The target is a bacterial protein containing a polymerase nucleotidyl transferase domain. Its binding site combines a helical face with neighbouring strands and loops.

Target sequence: MKPLKKWENMPSCTEDFLRKIKFSISNLVPNSDIILHGSRVRNEAHEHSDWDLVILVDGPVDKTTTLNIKDCLYDLELENNEIISSIVRTKQEWKSPKYLSLPFRIAVENEGIVL

Starting binder, a 67-residue minibinder: DPSVDTPEDRKARRQVLVQMAALVRTKSLEETIAEAQRMAERSKNEAAARSIERFVERVERELAAQQ

Predicted starting complex, target first:
């Protein structure tokens, strides 16, 4: 994974959108990690491609916390005319031996951009 | 499981985003709110209905700000 500031081929309008995501989610869930992955980071995206996020939180992932995060992302979708796909997991679960071996986890680790 | 966003959820949200953008372009704020509320009532997808509810709240705030 690499930090957002090191993403040298980032399209010009993308930075503002990703910073809004970072700001909004970090205010809602302090100490969260937000990782962009998928077609947008692989330069395979088209105009209507989703923005694929992994959101890692310290606390338990219960229904209320998840829906608060989803509502925050829906507001950003409305404001920017984009679709944001997200998976919410705990940092503990994401770092577990079971997750470290999953193809999805490996792909996000290799390609992901930390916001 | 709300922690996961299904392809059906994303498709439903994209469809309503297109419809809501059209409402903003063609209707008054009051008419936009009324139509969006009917869209939420008709929606069979919970994620889409929540997105529409967020939209209604945003337009309601804009309408109030014009007062």
């Amino acid at each position: 994974m690499k930090p957002l500031k090191k993403w040298e081929n980032m399209p010009s309008c993308t930075e503002d959108f990703l910073r809004k995501i970072k700001f909004s989610i970090s205010n809602l869930v302090p100490n969260s990690d937000i990782i962009l992955h998928g077609s947008r980071v692989r330069n395979e995206a088209h105009e209507h491609s989703d923005w694929d996020l992994v959101i890692l939180v310290d606390g338990p992932v219960d229904k209320t916390t998840t829906l608060n995060i989803k509502d925050c992302l829906y507001d950003l979708e409305l404001e920017n005319n984009e679709i944001i796909s997200s998976i919410v997991r705990t940092k503990q679960e994401w770092k577990s031996p079971k997750y470290l071996s999953l193809p999805f986890r490996i792909a996000v680790e290799n390609e992901g951009i930390v916001l | 499981d709300p922690s996961v966003d299904t392809p059906e959820d994303r498709k439903a949200r994209r469809q309503v985003l297109v419809q809501m953008a059209a409402l903003v372009r063609t209707k008054s704020l009051e008419e936009t709110i009324a139509e969006a509320q009917r869209m939420a009532e008709r929606s069979k997808n919970e994620a889409a209905a929540r997105s529409i509810e967020r939209f209604v709240e945003r337009v309601e705030r804009e309408l109030a700000a014009q007062q």

All structures and binding effects here come from computation rather than measurement. Each trial makes a pair of swaps in the parent, meaning the best binder design so far.

## Trial 1: positions 2 and 17

What does P2Y+L17K do to the starting design? It is predicted to diminish binding. In the binder's opening loop, tyrosine extends proline's contact with target T66 to K63 and L67. In helix 1, however, lysine trades leucine's packing against target E77, L78 and I83 for a hydrogen bond to N81. Putting a charge on that largely hydrophobic patch may be the cost.

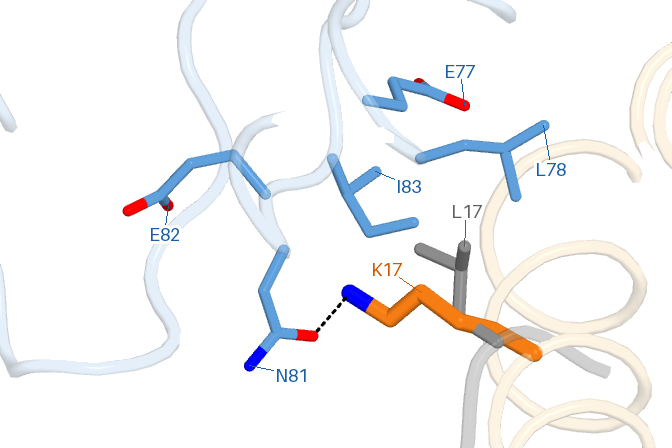
L17K beside target E77, L78, N81 and I83, with the old side chain gray, the new one orange and target residues blue. Here and below, any dashes link polar atoms that lie close in one sampled model; the description keeps to bonds found in a majority of the models.

## Trial 2: positions 13 and 50

How does R13M+R50A fare? Computed binding goes down sharply, and no reliable pose emerges. In the parent, R13 of helix 1 forms a salt bridge with target E77 and hydrogen-bonds to the I84 backbone, while R50 of helix 3 pairs with target D71. Both lie against target Y74. Neither replacement can supply the charge.

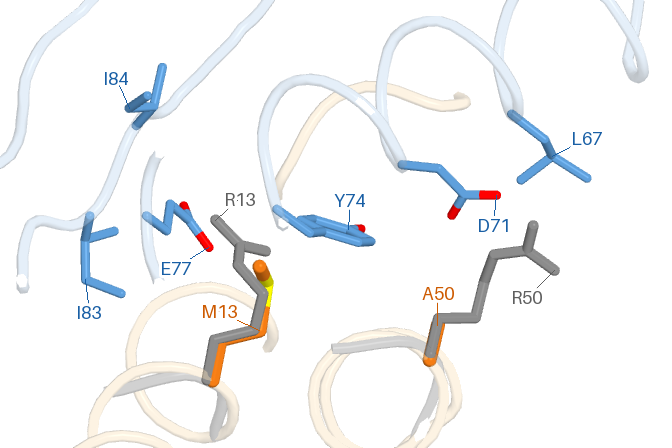
R13M+R50A laid onto the parent's pose, near target D71, Y74, E77 and I84.

## Trial 3: positions 11 and 47

Does K11A+A47S make a difference? It comes out ahead in the prediction and becomes the parent. Binder position 11 has no lasting target contact either way. In helix 3, alanine only grazes target Y74, whereas serine's hydroxyl hydrogen-bonds to it. That bond may explain the gain, though neither swap is tried alone.

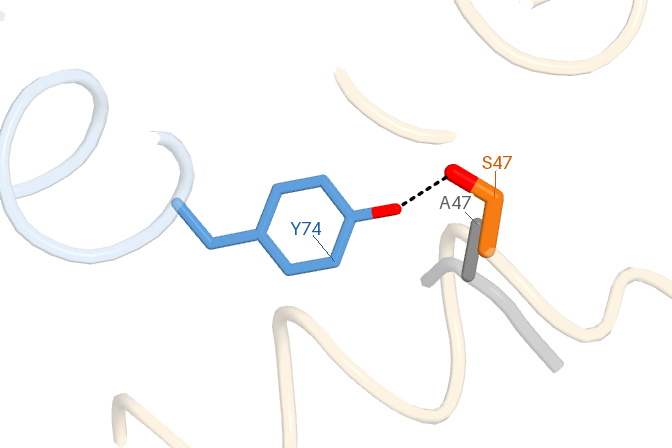
A47S beside target Y74.

## Trial 4: positions 13 and 51

What follows from R13L+S51E? The modelled interaction gets much weaker, leaving the binder's placement uncertain. Leucine cannot reproduce arginine's bonds to target E77 and I84. In helix 3, glutamate replaces a serine that skims target Y74 and L78, plausibly an awkward spot for a negative charge, with target D75 and E77 nearby.

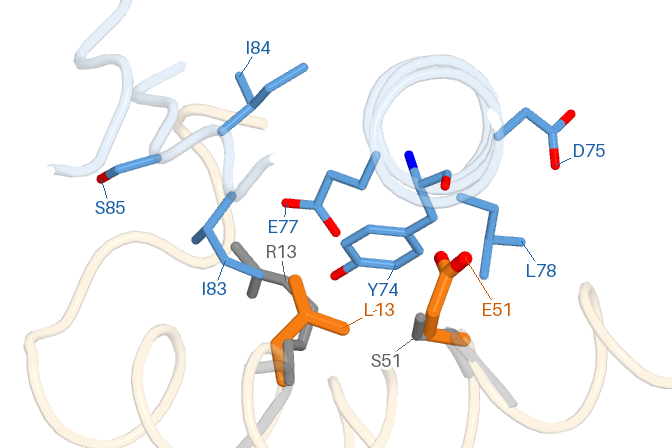
R13L+S51E laid onto the parent's pose, near target Y74, D75, E77 and L78.

## Trial 5: positions 2 and 13

What happens with two valines, P2V+R13V? The variant falls far behind in the prediction, without a trustworthy pose. It loses the proline resting on target T66, and a short, uncharged valine cannot span target Y74, E77 and I84 as arginine does.

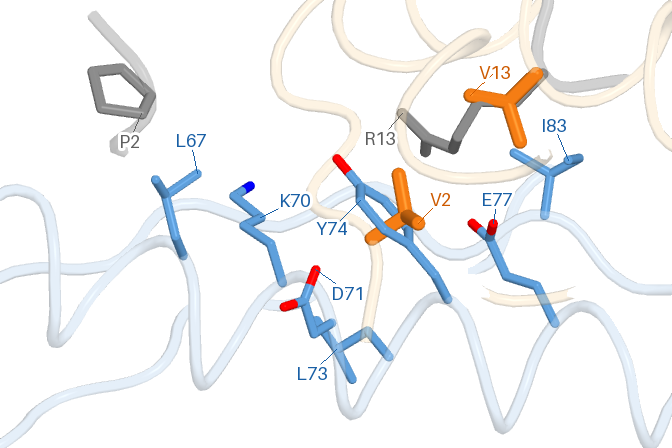
P2V+R13V laid onto the parent's pose, near target L67, K70, Y74 and E77.

## Trial 6: positions 17 and 50

Where does L17I+R50N leave the design? Computed binding drops steeply. Isoleucine keeps contact with target L78 but exchanges I83 for E77. Asparagine still meets target Y74, yet loses arginine's contact with L67 and salt bridge to D71. A new salt bridge from binder D1 to target R89 apparently cannot compensate.

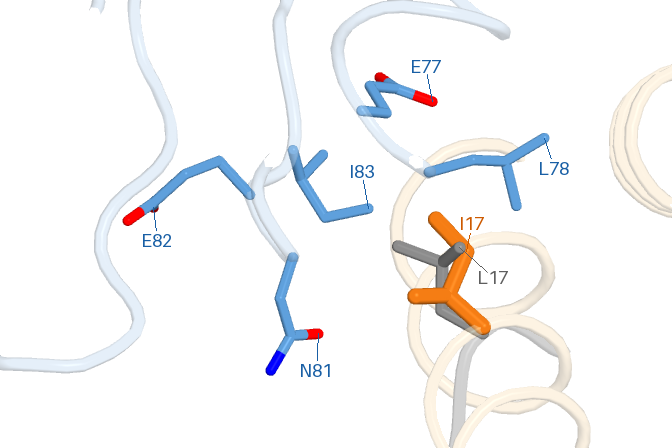
L17I beside target E77, L78 and I83.

## Trial 7: positions 3 and 13

How about S3E+R13K? It is predicted to diminish binding greatly, and the pose is unresolved. The parent's S3 hydrogen-bonds to target R89 and pairs backbones with V88, which glutamate might disturb. Lysine keeps the charge at binder position 13 but lacks arginine's broad guanidinium group, which may be needed to engage target E77 and I84 together.

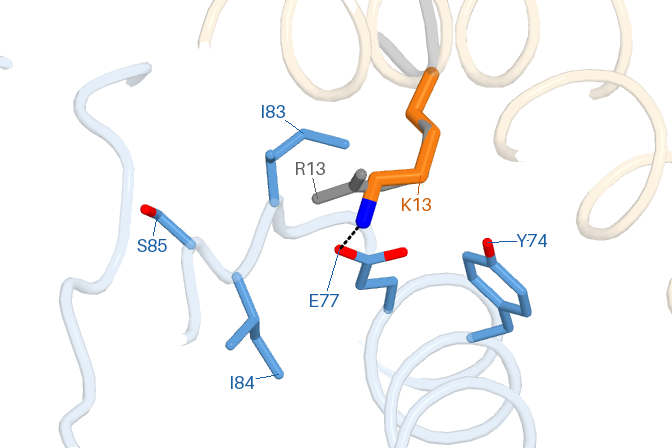
R13K beside target Y74, E77 and I84.

## Trial 8: positions 4 and 55

What comes of V4I+F55Y? The modelled interaction gets weaker. Both residues at loop position 4 touch the target only lightly. In helix 3, phenylalanine sits against target L78, while the more polar tyrosine merely brushes it. Binder S47 also loses its bond to target Y74. These losses seem to outweigh new contacts from binder L17 and M20.

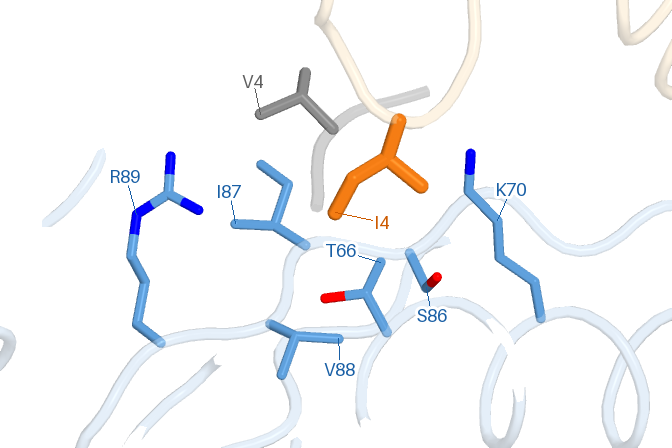
V4I beside target K70, S86 and R89.

## Trial 9: positions 5 and 13

What is the effect of D5P+R13K? Computed binding goes far down, with no dependable pose. The parent's D5 lies against target S85, and proline could distort the loop beside that strand. Lysine again replaces the arginine linking target E77 and I84, hinting that charge alone is insufficient, though either swap could be responsible.

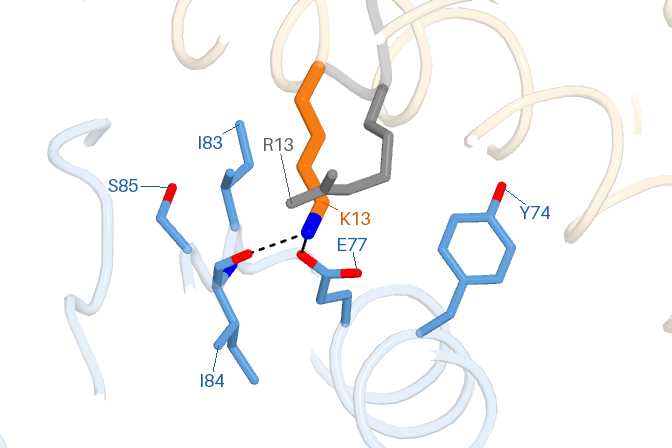
R13K near target Y74, E77, I84 and S85.

## Trial 10: positions 35 and 51

How does E35I+S51L compare with the parent? It is predicted to boost binding, and both swaps carry forward. Position 35, in helix 2, makes no persistent contact before or after. Leucine at 51 nestles against target Y74 and L78, which serine hardly reaches, and binder L17 gains contact with target N81. Covering that hydrophobic surface is the likelier explanation.

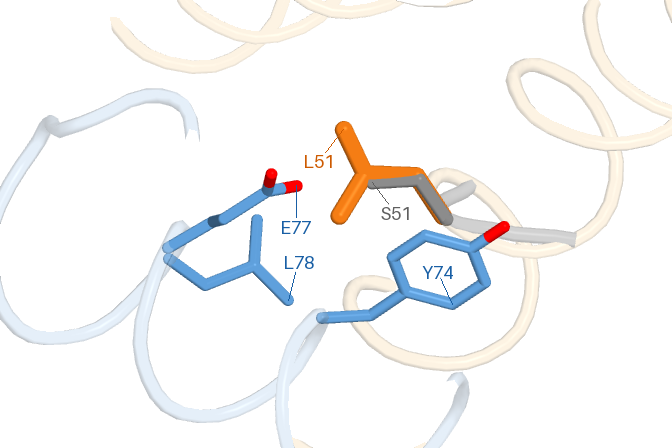
S51L beside target Y74, E77 and L78.

## Trial 11: positions 5 and 58

What do two glutamines, D5Q+R58Q, bring? The modelled interaction weakens greatly, and the pose becomes unreliable. In this parent, D5 only skirts the target, while R58 in helix 3 lies along target L78 and forms a salt bridge with E79. Both swaps remove a charge, and their effects cannot be separated.

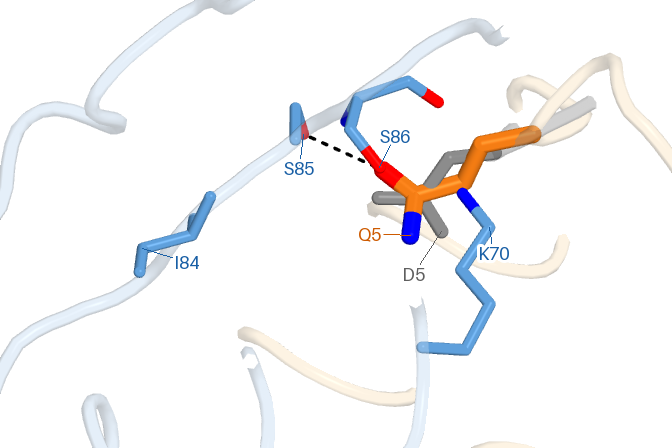
D5Q beside target K70, I84, S85 and S86.

## Trial 12: positions 17 and 50

How does L17K+R50I turn out? It comes out far behind in the prediction, with no settled placement. Lysine puts a charge where leucine covers target L78 and I83, and isoleucine cannot maintain arginine's salt bridge to target D71. Each plausibly mismatches its patch.

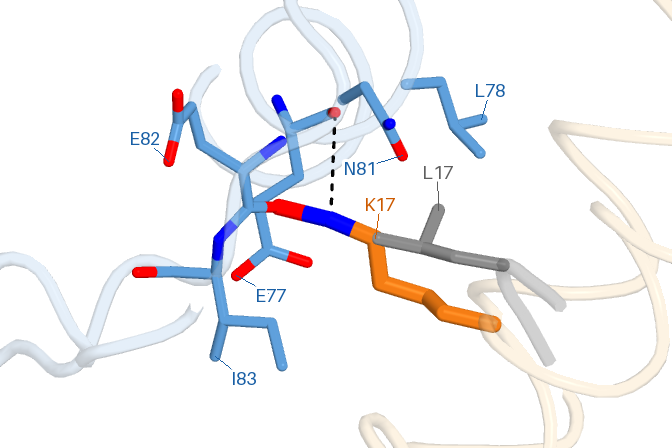
L17K beside target L78, N81 and I83.

## Trial 13: positions 51 and 58

What does L51E+R58Y change? Computed binding falls heavily, and no convincing pose is found. Glutamate replaces the leucine covering target Y74 and L78, while tyrosine cannot form arginine's salt bridge to target E79. The added negative charge may be especially unwelcome on this acidic helix.

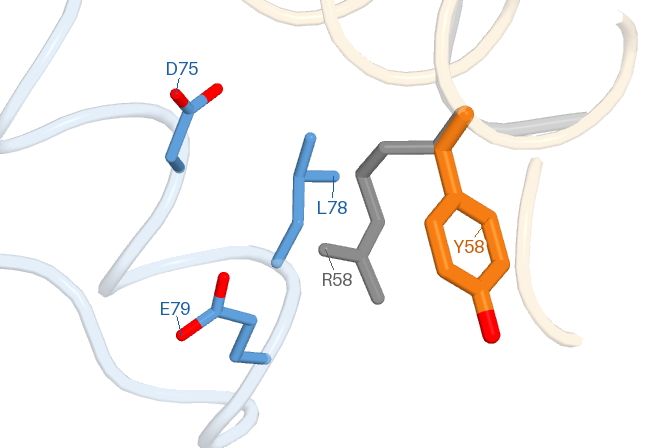
R58Y laid onto the parent's pose, near target D75, L78 and E79.

## Trial 14: positions 50 and 51

What about the neighbouring swaps R50Q+L51V? They are predicted to diminish binding substantially. Glutamine hydrogen-bonds to target Y74 but gives up L67 and the D71 salt bridge, even though binder R54 now pairs with D71. Valine still meets target Y74 and L78, so losing the arginine looks the likelier cause.

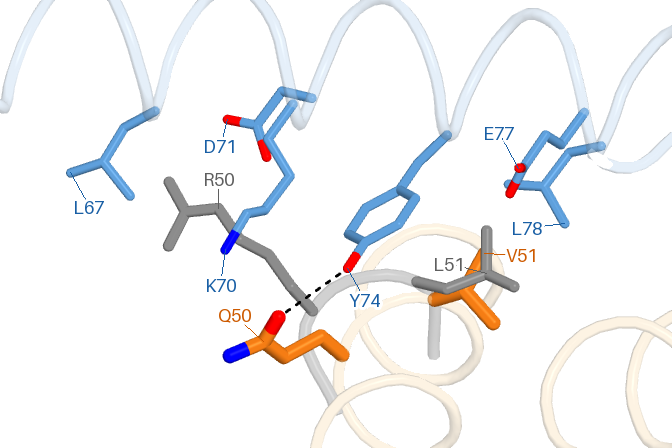
R50Q+L51V beside target L67, D71, Y74 and L78.

## Trial 15: positions 10 and 22

What happens with R10V+A22R, both in helix 1? Computed binding goes up, making this the new parent. Valine gives up arginine's salt bridge to target D50 and hydrogen bond to S85, but still rests against I83 and S85. Position 22 has no stable contact with either residue in place. Meanwhile, binder D5 gains backbone hydrogen bonding with target S86. Perhaps the smaller side chain lets the loop settle against the strand.

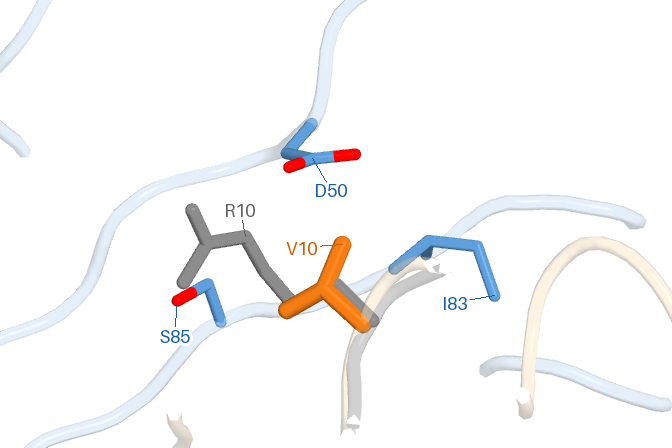
R10V beside target D50, I83 and S85.

## Trial 16: positions 10 and 47

How does V10K+S47W perform? It comes out behind in the prediction. Lysine restores a salt bridge to target D50 but loses S85. Tryptophan spreads over target L67, K70 and Y74, where serine now only brushes Y74. However, binder D5 loses its backbone pairing with target S86 and its salt bridge to K70, suggesting that the larger side chains unsettle the loop.

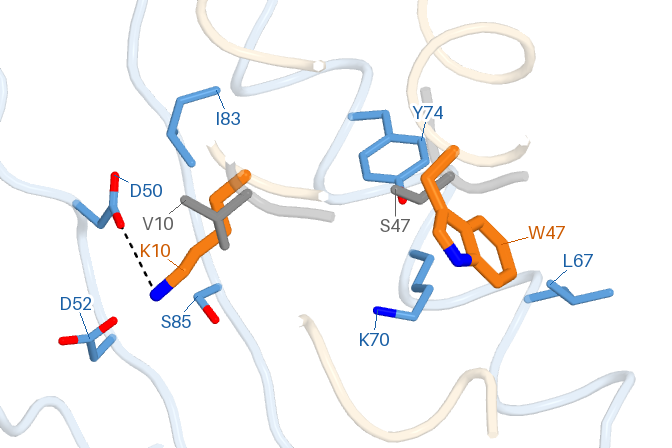
V10K+S47W beside target D50, L67, K70, Y74 and I83.

## Trial 17: positions 10 and 58

Does V10L+R58M shift the balance? Predicted binding stays about level, and the parent is kept. Leucine meets target I83 and S85 just as valine does. Methionine retains target L78 but loses E79, with which this parent's arginine has no salt bridge. A positive charge at 58 therefore seems dispensable here.

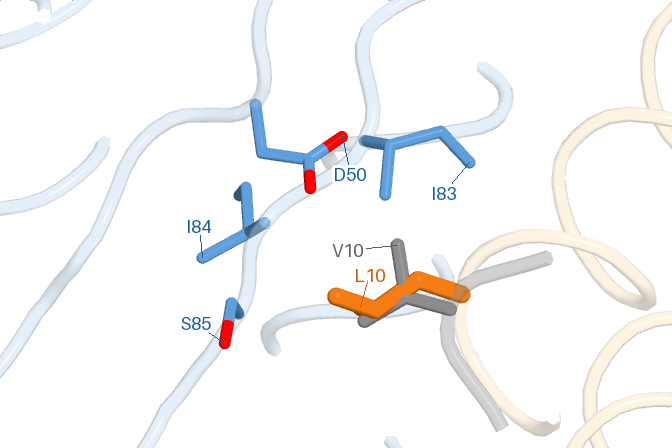
V10L beside target D50, I83 and S85.

## Trial 18: positions 17 and 51

What results from L17M+L51F? The modelled interaction is essentially unchanged, so the parent stays. Methionine keeps target N81 and I83 while exchanging L78 for E77. Phenylalanine covers target Y74 and L78 as leucine does, and also reaches E77. Both sites appear to accept other sizeable hydrophobic residues.

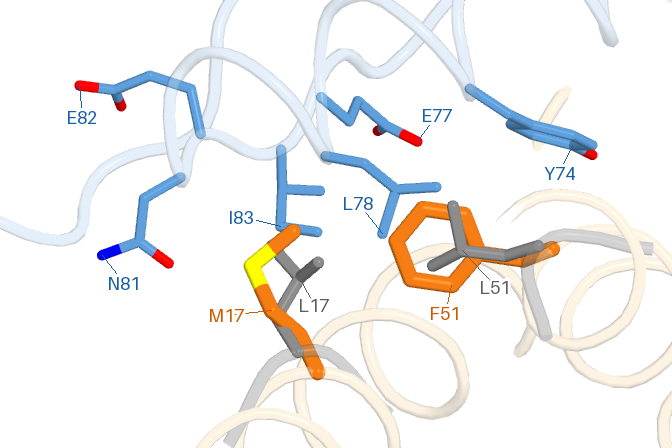
L17M+L51F beside target Y74, E77, L78, N81 and I83.

## What this target wants

The best design comes from trial 15 and carries R10V+K11A+A22R+E35I+A47S+S51L. It comes out far ahead of the start in the prediction, with a confidently modelled interface.

Final sequence: DPSVDTPEDVAARRQVLVQMARLVRTKSLEETIAIAQRMAERSKNESAARLIERFVERVERELAAQQ

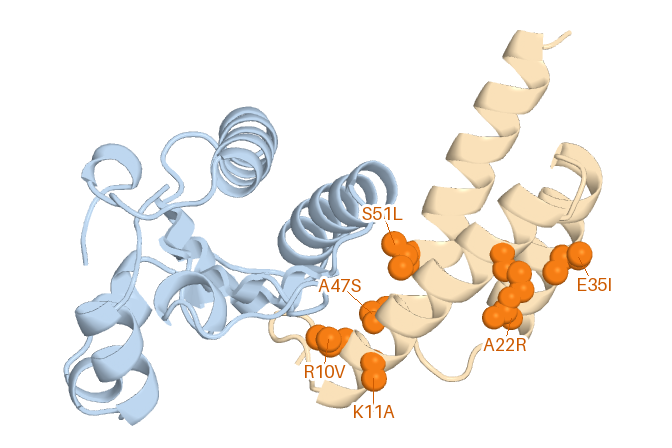
The final complex, with the target pale blue, the binder pale orange and side chains that differ from the start as orange spheres.

The predictions favor arginine at binder positions 13 and 50, flanking target Y74 and pairing with E77 and D71 respectively. Every variant replacing either falls far behind, although each also carries another swap. Binder R54, never swapped, adds a salt bridge to target D75.

Around target Y74, L78 and I83, the predictions favor hydrophobic side chains: leucine or methionine at binder position 17, leucine or phenylalanine at 51, and phenylalanine at 55. Arginine or methionine serves at 58, valine or leucine at 10, and serine suits 47.

The predictions also favor keeping the binder's opening loop against the target strand, with S3 paired to target V88 and D5 to target S86. They argue against lysine at binder position 17, glutamate at 51, and added side-chain contacts that come at the expense of this backbone pairing.